Student: What are we starting from, and how does it sit?

The target is the HTH TFE/IIEalpha-type domain of transcription factor E from Methanococcus aeolicus: NNPIIQQVLLEILGDDINGFNVLEALTELTEVTDDEISRQLDLKLNTVRKLLYKLYDARLVDYNREKDEETNWYSYTWRATFTKLP

The binder is a nanobody, numbered sequentially along its chain: EVQLVESGGGLVQPGGSLRLSCAASGFTFSEYFMSWVRQAPGKGLEWVATISSEGYFRDYVDSVQGRFTISRDNAKKSLYLQMNSLRAEDTAVYYCARIEEDSHFYHVDLAKRGQGTLVTVSS

Backbone model:
Amino acid sequence: NNPIIQQVLLEILGDDINGFNVLEALTELTEVTDDEISRQLDLKLNTVRKLLYKLYDARLVDYNREKDEETNWYSYTWRATFTKLP
Amino acid sequence: EVQLVESGGGLVQPGGSLRLSCAASGFTFSEYFMSWVRQAPGKGLEWVATISSEGYFRDYVDSVQGRFTISRDNAKKSLYLQMNSLRAEDTAVYYCARIEEDSHFYHVDLAKRGQGTLVTVSS
Repeated sequence: NNPIIQQVLLEILGDDINGFNVLEALTELTEVTDDEISRQLDLKLNTVRKLLYKLYDARLVDYNREKDEETNWYSYTWRATFTKLP
Repeated sequence: EVQLVESGGGLVQPGGSLRLSCAASGFTFSEYFMSWVRQAPGKGLEWVATISSEGYFRDYVDSVQGRFTISRDNAKKSLYLQMNSLRAEDTAVYYCARIEEDSHFYHVDLAKRGQGTLVTVSS
């Protein structure tokens, strides 16, 4: 609800309120998958991924990548990077 | 019809560099994640690098991190892999791969890919 934060997000993401909602979800959760965000916000997975990638490029989110030794698949969990919001 | 054509492979000494290119056609290139995958002689496919559709996200397998750079030019429908500090272990056929919209991008056996370009790193 900080107007300056909303203006910065608007400049990064345009009028897409879903980017703000994704970031807000990350501040409330400890490291989450894109699939968990998709379910929580009722957004298609690809929509969530594109938003996460824009936020990542803007350095507002980061990820942790782990290889599952049983499946050899990689999994990603996402988190907000900020130590302080403006 | 989806087509992916890799080029730029060749013979190079250890420590050398190569730049691979991939020309894409038959689909809306800018809407797909793209990857490079490789297959060493007698081995299975190995994921090398992925780039998101708009280029905001890039990731690499640990063995090439810091040496390889994936990039794309959506206007030219082209994908690139800059390979520096090449090692003998990088010898492989390199494939350009289109990642289906809903697939996990590191699951290489689900990807549509081209015919490949051979990179041989040998002293």

Tutor: All structures and outcomes here are computed, not measured. The binder's CDR2 loop sets Phe57 among target Tyr53, Tyr56, Tyr63, Tyr76 and Trp78, while binder Asp59 and Asp62 form salt bridges with target Arg65. CDR3 lies along target Trp73, Tyr74 and Tyr76. Each candidate alters the best binder so far, the parent sequence.

Student: What about Gly55Ser and His107Tyr? Gly55 in CDR2 has no steady contact, and His107 in CDR3 packs and hydrogen-bonds with target Trp73.

Tutor: The candidate comes out level in the prediction, so the parent sequence stays. Tyr107 keeps the packing without the hydrogen bond, suggesting that bond is dispensable. Ser55 finds no partner.

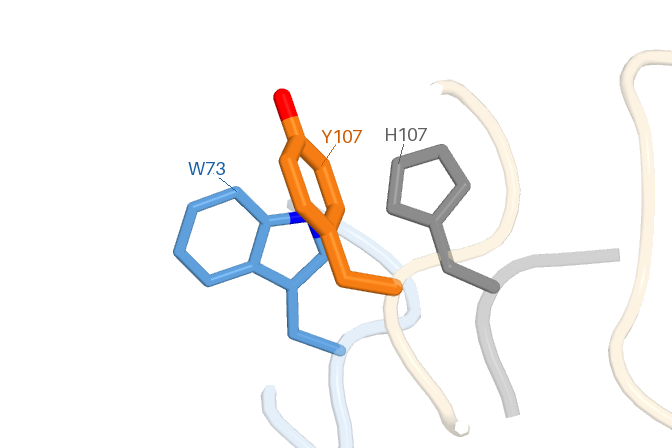
His107Tyr beside target Trp73, with the old side chain gray, the new one orange and target residues blue. Dashes in these pictures mark polar contacts in a single prediction; some don't hold up in repeat predictions, and the text doesn't count them.

Student: And Ser53Asp, Ser103Gly and His104Asn? The serines graze target Lys50 and Arg49 respectively, and His104 hydrogen-bonds to the backbone of target Tyr74.

Tutor: This comes out ahead in the prediction and becomes the parent sequence. Asp53 forms a salt bridge with target Lys50, Gly103's backbone hydrogen-bonds to target Arg49, and Asn104 meets target Asp35. Binder Glu101 also gains a salt bridge to that arginine. Engaging these positive helix residues probably helps, though no single change can be credited.

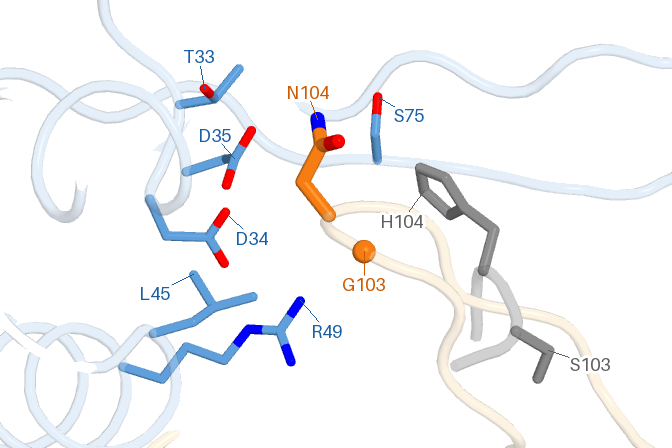
His104Asn and Ser103Gly near target Asp35, Arg49 and Ser75.

Student: Take Tyr56His, Ile99Ala and Tyr106His. Binder Tyr56 rests against target Tyr53, Lys54 and Asp57, and Ile99 brushes target Tyr74. Tyr106 hydrogen-bonds to target Arg49, Tyr53 and the Tyr74 backbone, and packs against target Tyr76.

Tutor: It falls behind, with no reliable predicted pose. All three side chains shrink, so lost packing is plausible, but there are no contacts to check.

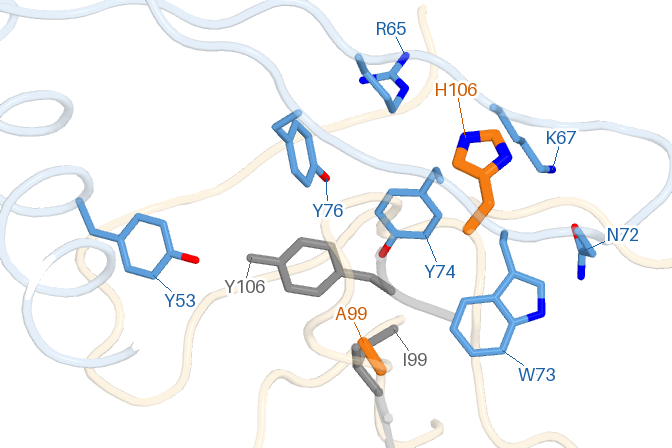
Tyr106His and Ile99Ala on the parent's pose, near target Tyr53, Tyr74 and Tyr76.

Student: How about Ser52Leu, Phe57Met and Asn104Ser? Ser52 touches target Tyr53, Phe57 occupies the aromatic cluster, and Asn104 meets target Asp35.

Tutor: The prediction puts it level, and nothing carries forward. The binder shifts, with Leu52 against target Lys50 and Tyr53, Met57 against target Tyr53 and Lys54, and Ser104 scarcely engaged. New helix packing may offset the lost aromatic contacts.

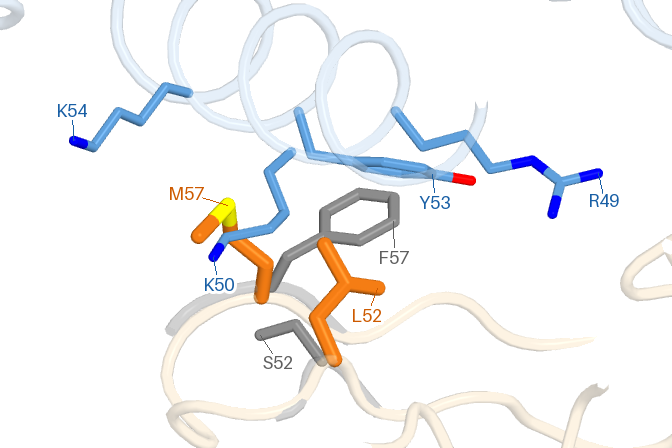
Phe57Met and Ser52Leu with target Lys50, Tyr53 and Lys54.

Student: What of Phe57Glu, Phe105His and Tyr106Ala? Phe105 lies against target Trp73 and Ser75, while the other two both reach target Tyr53 and Tyr76.

Tutor: That lands far behind in the prediction, without a dependable pose. Putting a charge into an aromatic patch while removing Tyr106's ring probably undermines both loops' packing.

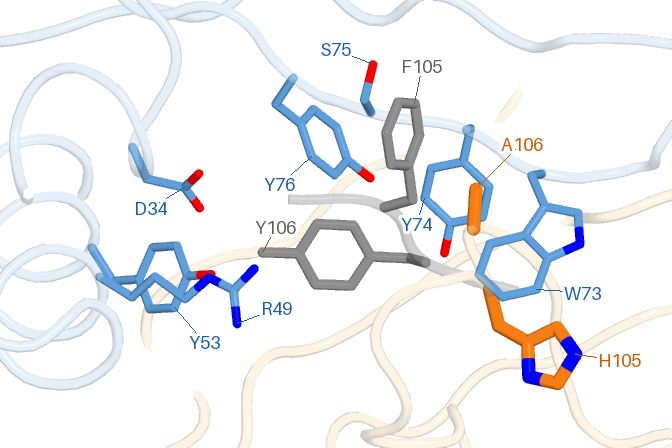
Tyr106Ala and Phe105His among target Arg49, Trp73, Tyr74 and Tyr76.

Student: Then Glu54His, Tyr56Met and Phe57Thr? Glu54 skims target Lys50 and Lys54, and both rings contact target Tyr53.

Tutor: It comes out behind, and its predicted placement is uncertain. Small, polar threonine and flexible methionine may cover this surface less well than two flat rings.

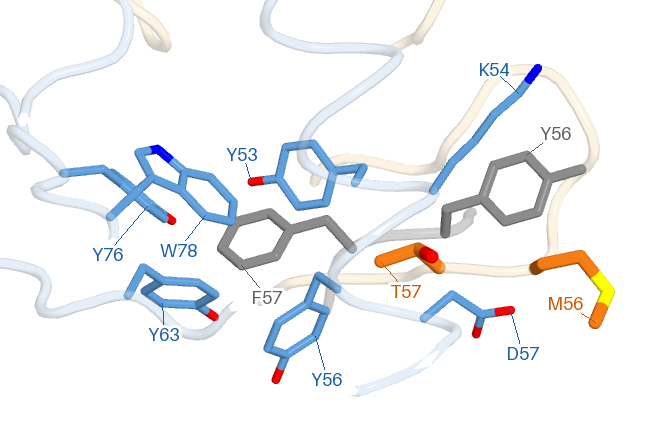
Phe57Thr and Tyr56Met facing target Tyr53, Lys54, Tyr63 and Trp78.

Student: Consider Phe33Leu in CDR1, with Asp102Gly and Asn104Ile. The old residues touch target Tyr53, Trp73 and Asp35, respectively.

Tutor: The prediction is about even, leaving the parent sequence in place. In a shifted pose, Leu33 still reaches target Tyr53, Gly102 makes only glancing contacts, and Ile104 has no steady partner. Binder position 33 apparently needs no ring.

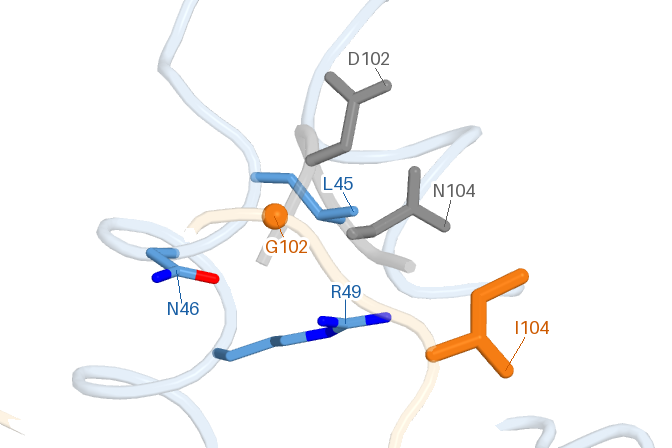
Asn104Ile and Asp102Gly near target Leu45, Asn46 and Arg49.

Student: What happens with Tyr56Arg, Phe105Tyr and His107Val? Binder Tyr56 lies along the target helix, and the other two touch target Trp73.

Tutor: This comes out behind in the prediction. Arg56 forms a salt bridge with target Asp57, and Tyr105 hydrogen-bonds to target Asp34 and Tyr53. But the pose moves, Val107 hardly reaches target Trp73, and target Arg49 loses its bonds to binder Glu101 and Tyr106. Together with the lost ring at binder position 56, that may outweigh the new polar contacts.

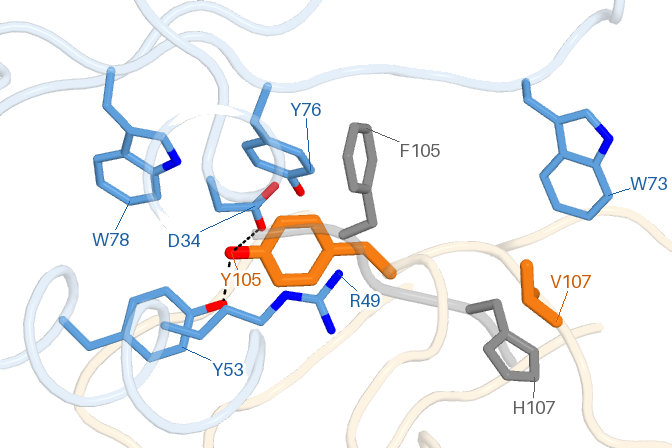
Phe105Tyr and His107Val with target Asp34, Tyr53 and Trp73.

Student: And Phe105Leu, Tyr106Val and His107Ile, replacing the rings along the target strand from Trp73 to Tyr76?

Tutor: In the prediction, the candidate trails the parent sequence. All three still pack in a shifted pose, but valine cannot make Tyr106's side-chain hydrogen bonds. Hydrophobic contact alone seems a poor substitute.

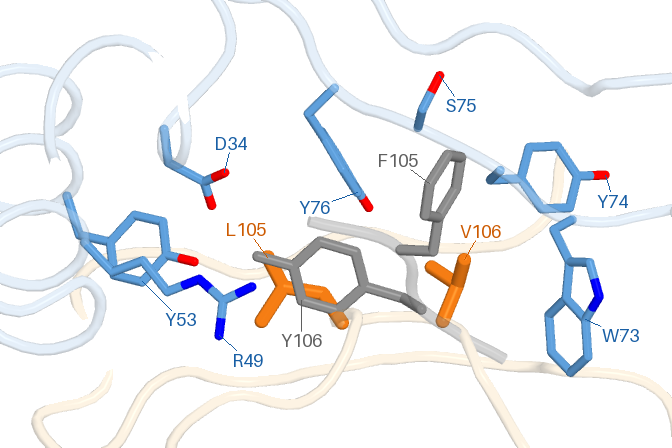
Tyr106Val and Phe105Leu beside target Arg49, Tyr74 and Tyr76.

Student: How does Ser52Tyr with Tyr56Gln fare? Both old residues lean on target Tyr53, and binder Tyr56 also reaches target Lys54 and Asp57.

Tutor: It comes out level in the prediction, so neither change is kept. Tyr52 lies against target Arg49 and Lys50, while Gln56 packs with target Tyr53 and makes a backbone hydrogen bond to it. The binder moves, drawing Phe57 away from target Tyr76 and Trp78, so helix contacts may again be compensating for strand contacts.

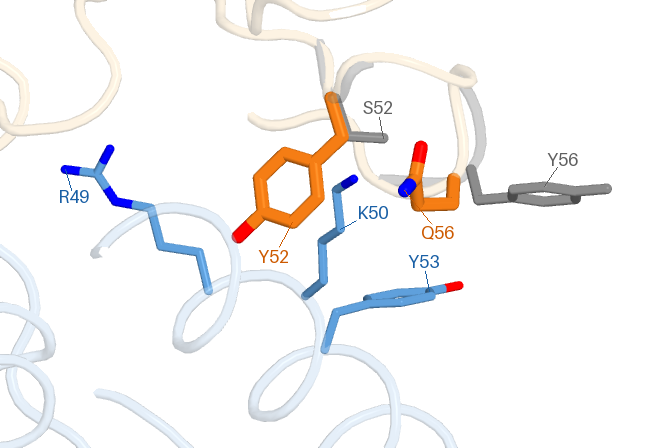
Tyr56Gln and Ser52Tyr with target Arg49, Lys50 and Tyr53.

Student: What about Phe105Tyr, Tyr106Trp and His107Tyr? The outer two touch target Trp73, and Tyr106 spans the target's strand and helix.

Tutor: That ends up behind in the prediction. Tyr105 meets target Tyr76, and Tyr107 stays on target Trp73. Trp106 packs against target Tyr74 and Tyr76 but lacks the old hydrogen bonds, and binder Glu101 loses its salt bridge. At position 106, tyrosine's hydroxyl may matter as well as its ring.

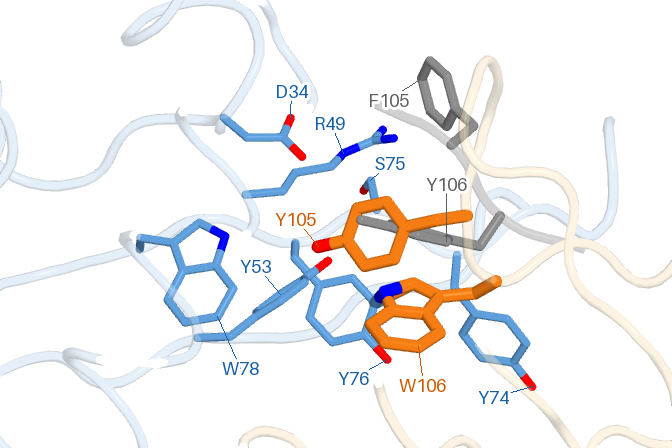
Tyr106Trp and Phe105Tyr near target Arg49, Tyr53, Tyr74 and Tyr76.

Student: Take Glu54Lys, Asn104Tyr and Tyr106Arg. Glu54 grazes two target lysines, Asn104 meets target Asp35, and Tyr106 bonds to target Arg49 and Tyr53.

Tutor: The prediction leaves it far behind and settles on no trustworthy pose. Two new positive charges near a positive helix could be repelled, on top of losing Tyr106's contacts.

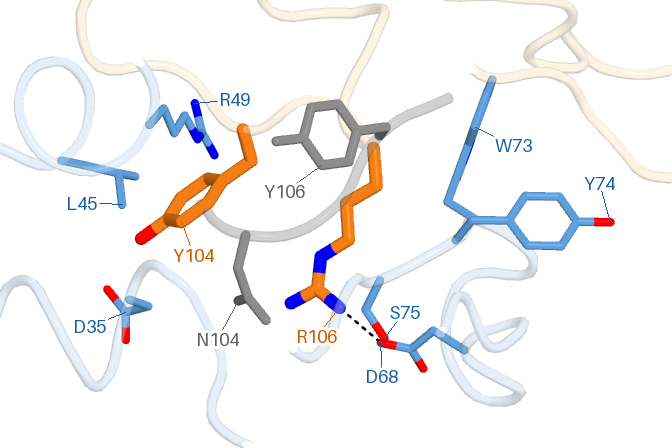
Tyr106Arg and Asn104Tyr near target Asp35, Arg49 and Tyr74.

Student: And Phe33Ser, Phe105Pro and His107Tyr? Phe33 rests on target Tyr53, and the other two on target Trp73.

Tutor: They come out level in the prediction, and the parent sequence stands. Ser33 only brushes target Tyr53, Pro105 meets target Arg49, and Tyr107 keeps the tryptophan contact. Target Arg49 loses its bonds to binder Glu101 and Tyr106 with no clear penalty, so neither those bonds nor the two phenylalanines look essential.

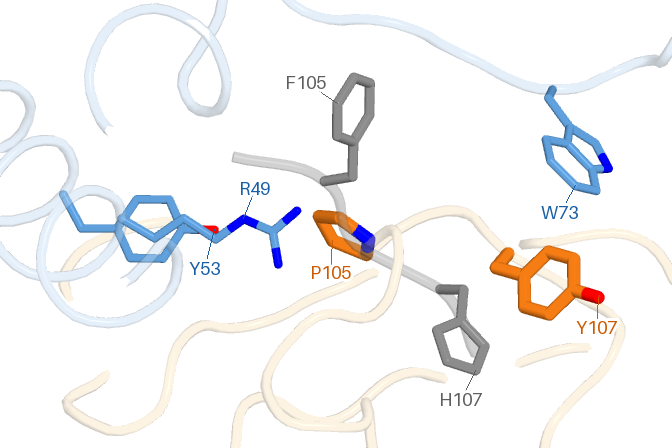
Phe105Pro and His107Tyr with target Arg49, Tyr53 and Trp73.

Student: What of Tyr56Lys, Tyr106Ile and Leu110Thr? Both tyrosines contact target Tyr53, while Leu110 in CDR3 just reaches target Asn72.

Tutor: This candidate drops behind in the prediction. The pose shifts, and neither Lys56 nor Thr110 holds a steady contact. Ile106 packs with target Tyr74 and Tyr76 but no longer reaches the helix, which may again be the cost of replacing that tyrosine.

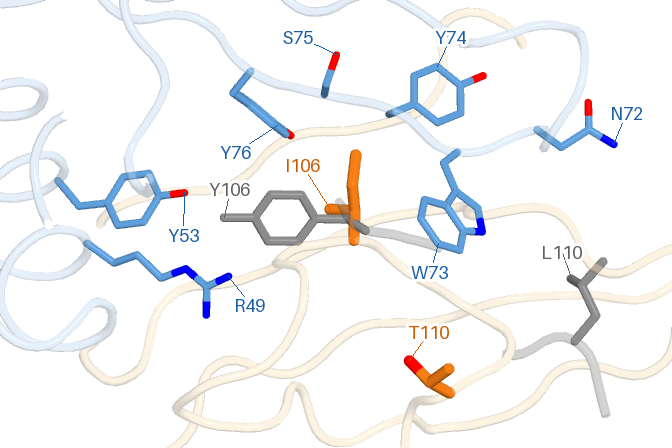
Tyr106Ile and Leu110Thr near target Asn72, Tyr74 and Tyr76.

Student: How about Phe33Asp, Phe105Ile and His107Tyr? Phe33 lies against target Tyr53, Phe105 against target Trp73 and Ser75, and His107 against that same tryptophan.

Tutor: It comes out ahead in the prediction, and all three changes enter the parent sequence. Asp33 hydrogen-bonds to target Tyr53, while Ile105 and Tyr107 pack with target Trp73. Tyr107 also appears in two level candidates, so it seems insufficient alone. A carboxylate suits a tyrosine hydroxyl, making Asp33 a plausible contributor, though nothing isolates it.

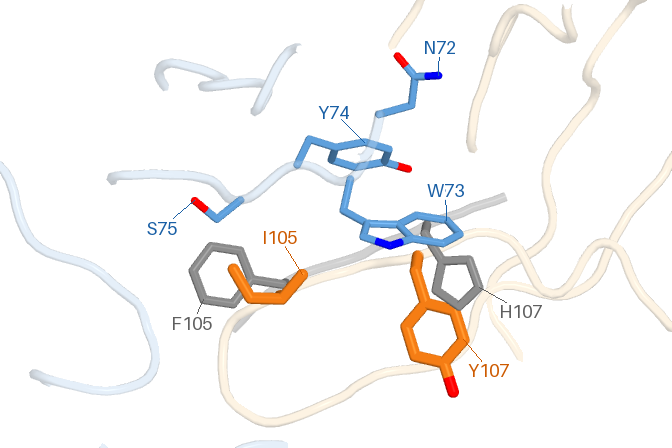
Phe105Ile and His107Tyr beside target Trp73, Tyr74 and Ser75.

Student: Then Gly55Ser and Glu101Ile? Gly55 has no lasting contact, while Glu101 packs against target Arg49 and forms a salt bridge with it.

Tutor: The prediction puts this ahead, making it the parent sequence. Ile101 keeps the packing without the charge, and Ser55 has no steady partner. Isoleucine may suit the arginine's nonpolar stem, but the contacts don't clearly explain the gain or say which change supplies it.

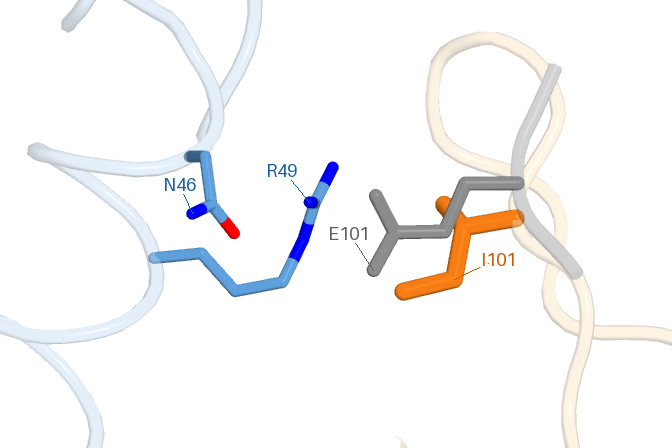
Glu101Ile near target Asn46 and Arg49.

Student: And Ser52Trp, Asp53Arg and Arg58Phe? Ser52 touches target Tyr53, Asp53 pairs with target Lys50, and Arg58 skims target Tyr56 and Tyr63.

Tutor: That comes out far behind in the prediction. In a shifted pose, Trp52 meets target Arg49 and Trp78, Phe58 finds no partner, and Asp33 trades its bond to target Tyr53 for a salt bridge with target Arg49. Binder Arg53 also sits near that arginine, so swapping attraction for repulsion probably contributes.

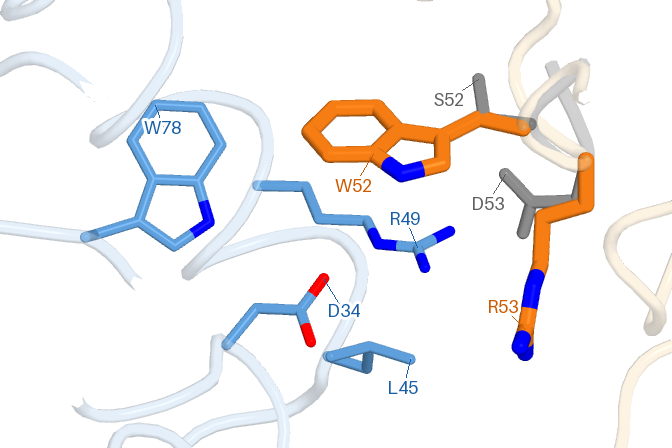
Ser52Trp and Asp53Arg near target Asp34, Arg49 and Trp78.

Student: Which design is best overall?

Tutor: The one carrying Phe33Asp, Ser53Asp, Gly55Ser, Glu101Ile, Ser103Gly, His104Asn, Phe105Ile and His107Tyr. It comes out far ahead of the start in the prediction, with a confidently modelled interface.

Its sequence is: EVQLVESGGGLVQPGGSLRLSCAASGFTFSEYDMSWVRQAPGKGLEWVATISDESYFRDYVDSVQGRFTISRDNAKKSLYLQMNSLRAEDTAVYYCARIEIDGNIYYVDLAKRGQGTLVTVSS

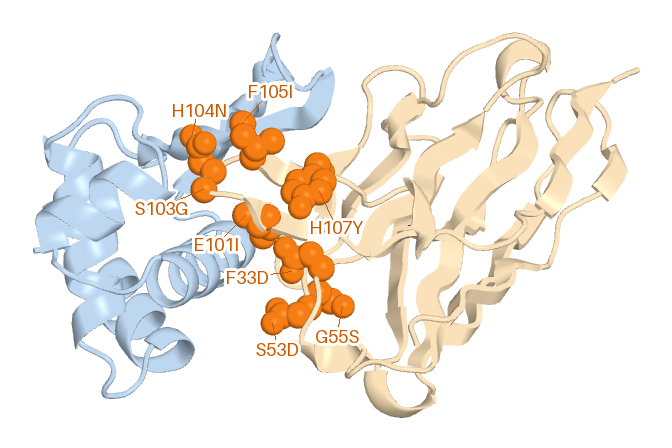
The final complex, with the target pale blue, the binder pale orange and side chains that differ from the start as orange spheres.

Student: So what does this target want from a binder?

Tutor: The predictions favor an aromatic core: binder Phe57 in the target's aromatic cluster, binder Tyr56 along the helix, and Tyr106 linking target Arg49 and Tyr53 to the strand. Every candidate replacing Tyr106 falls behind, though always with other changes alongside.

Around that core they favor acidic side chains, with Asp53 facing target Lys50, Asp59 and Asp62 facing target Arg65, and Asp33 bonding to target Tyr53. Target Arg49 can be served by Ile101's packing and Gly103's backbone, and target Trp73 by a ring at binder position 107. Positions 104 and 105 look tolerant. The predictions argue against positive charges facing the target's basic helix, and against a charged or small polar residue in place of Phe57.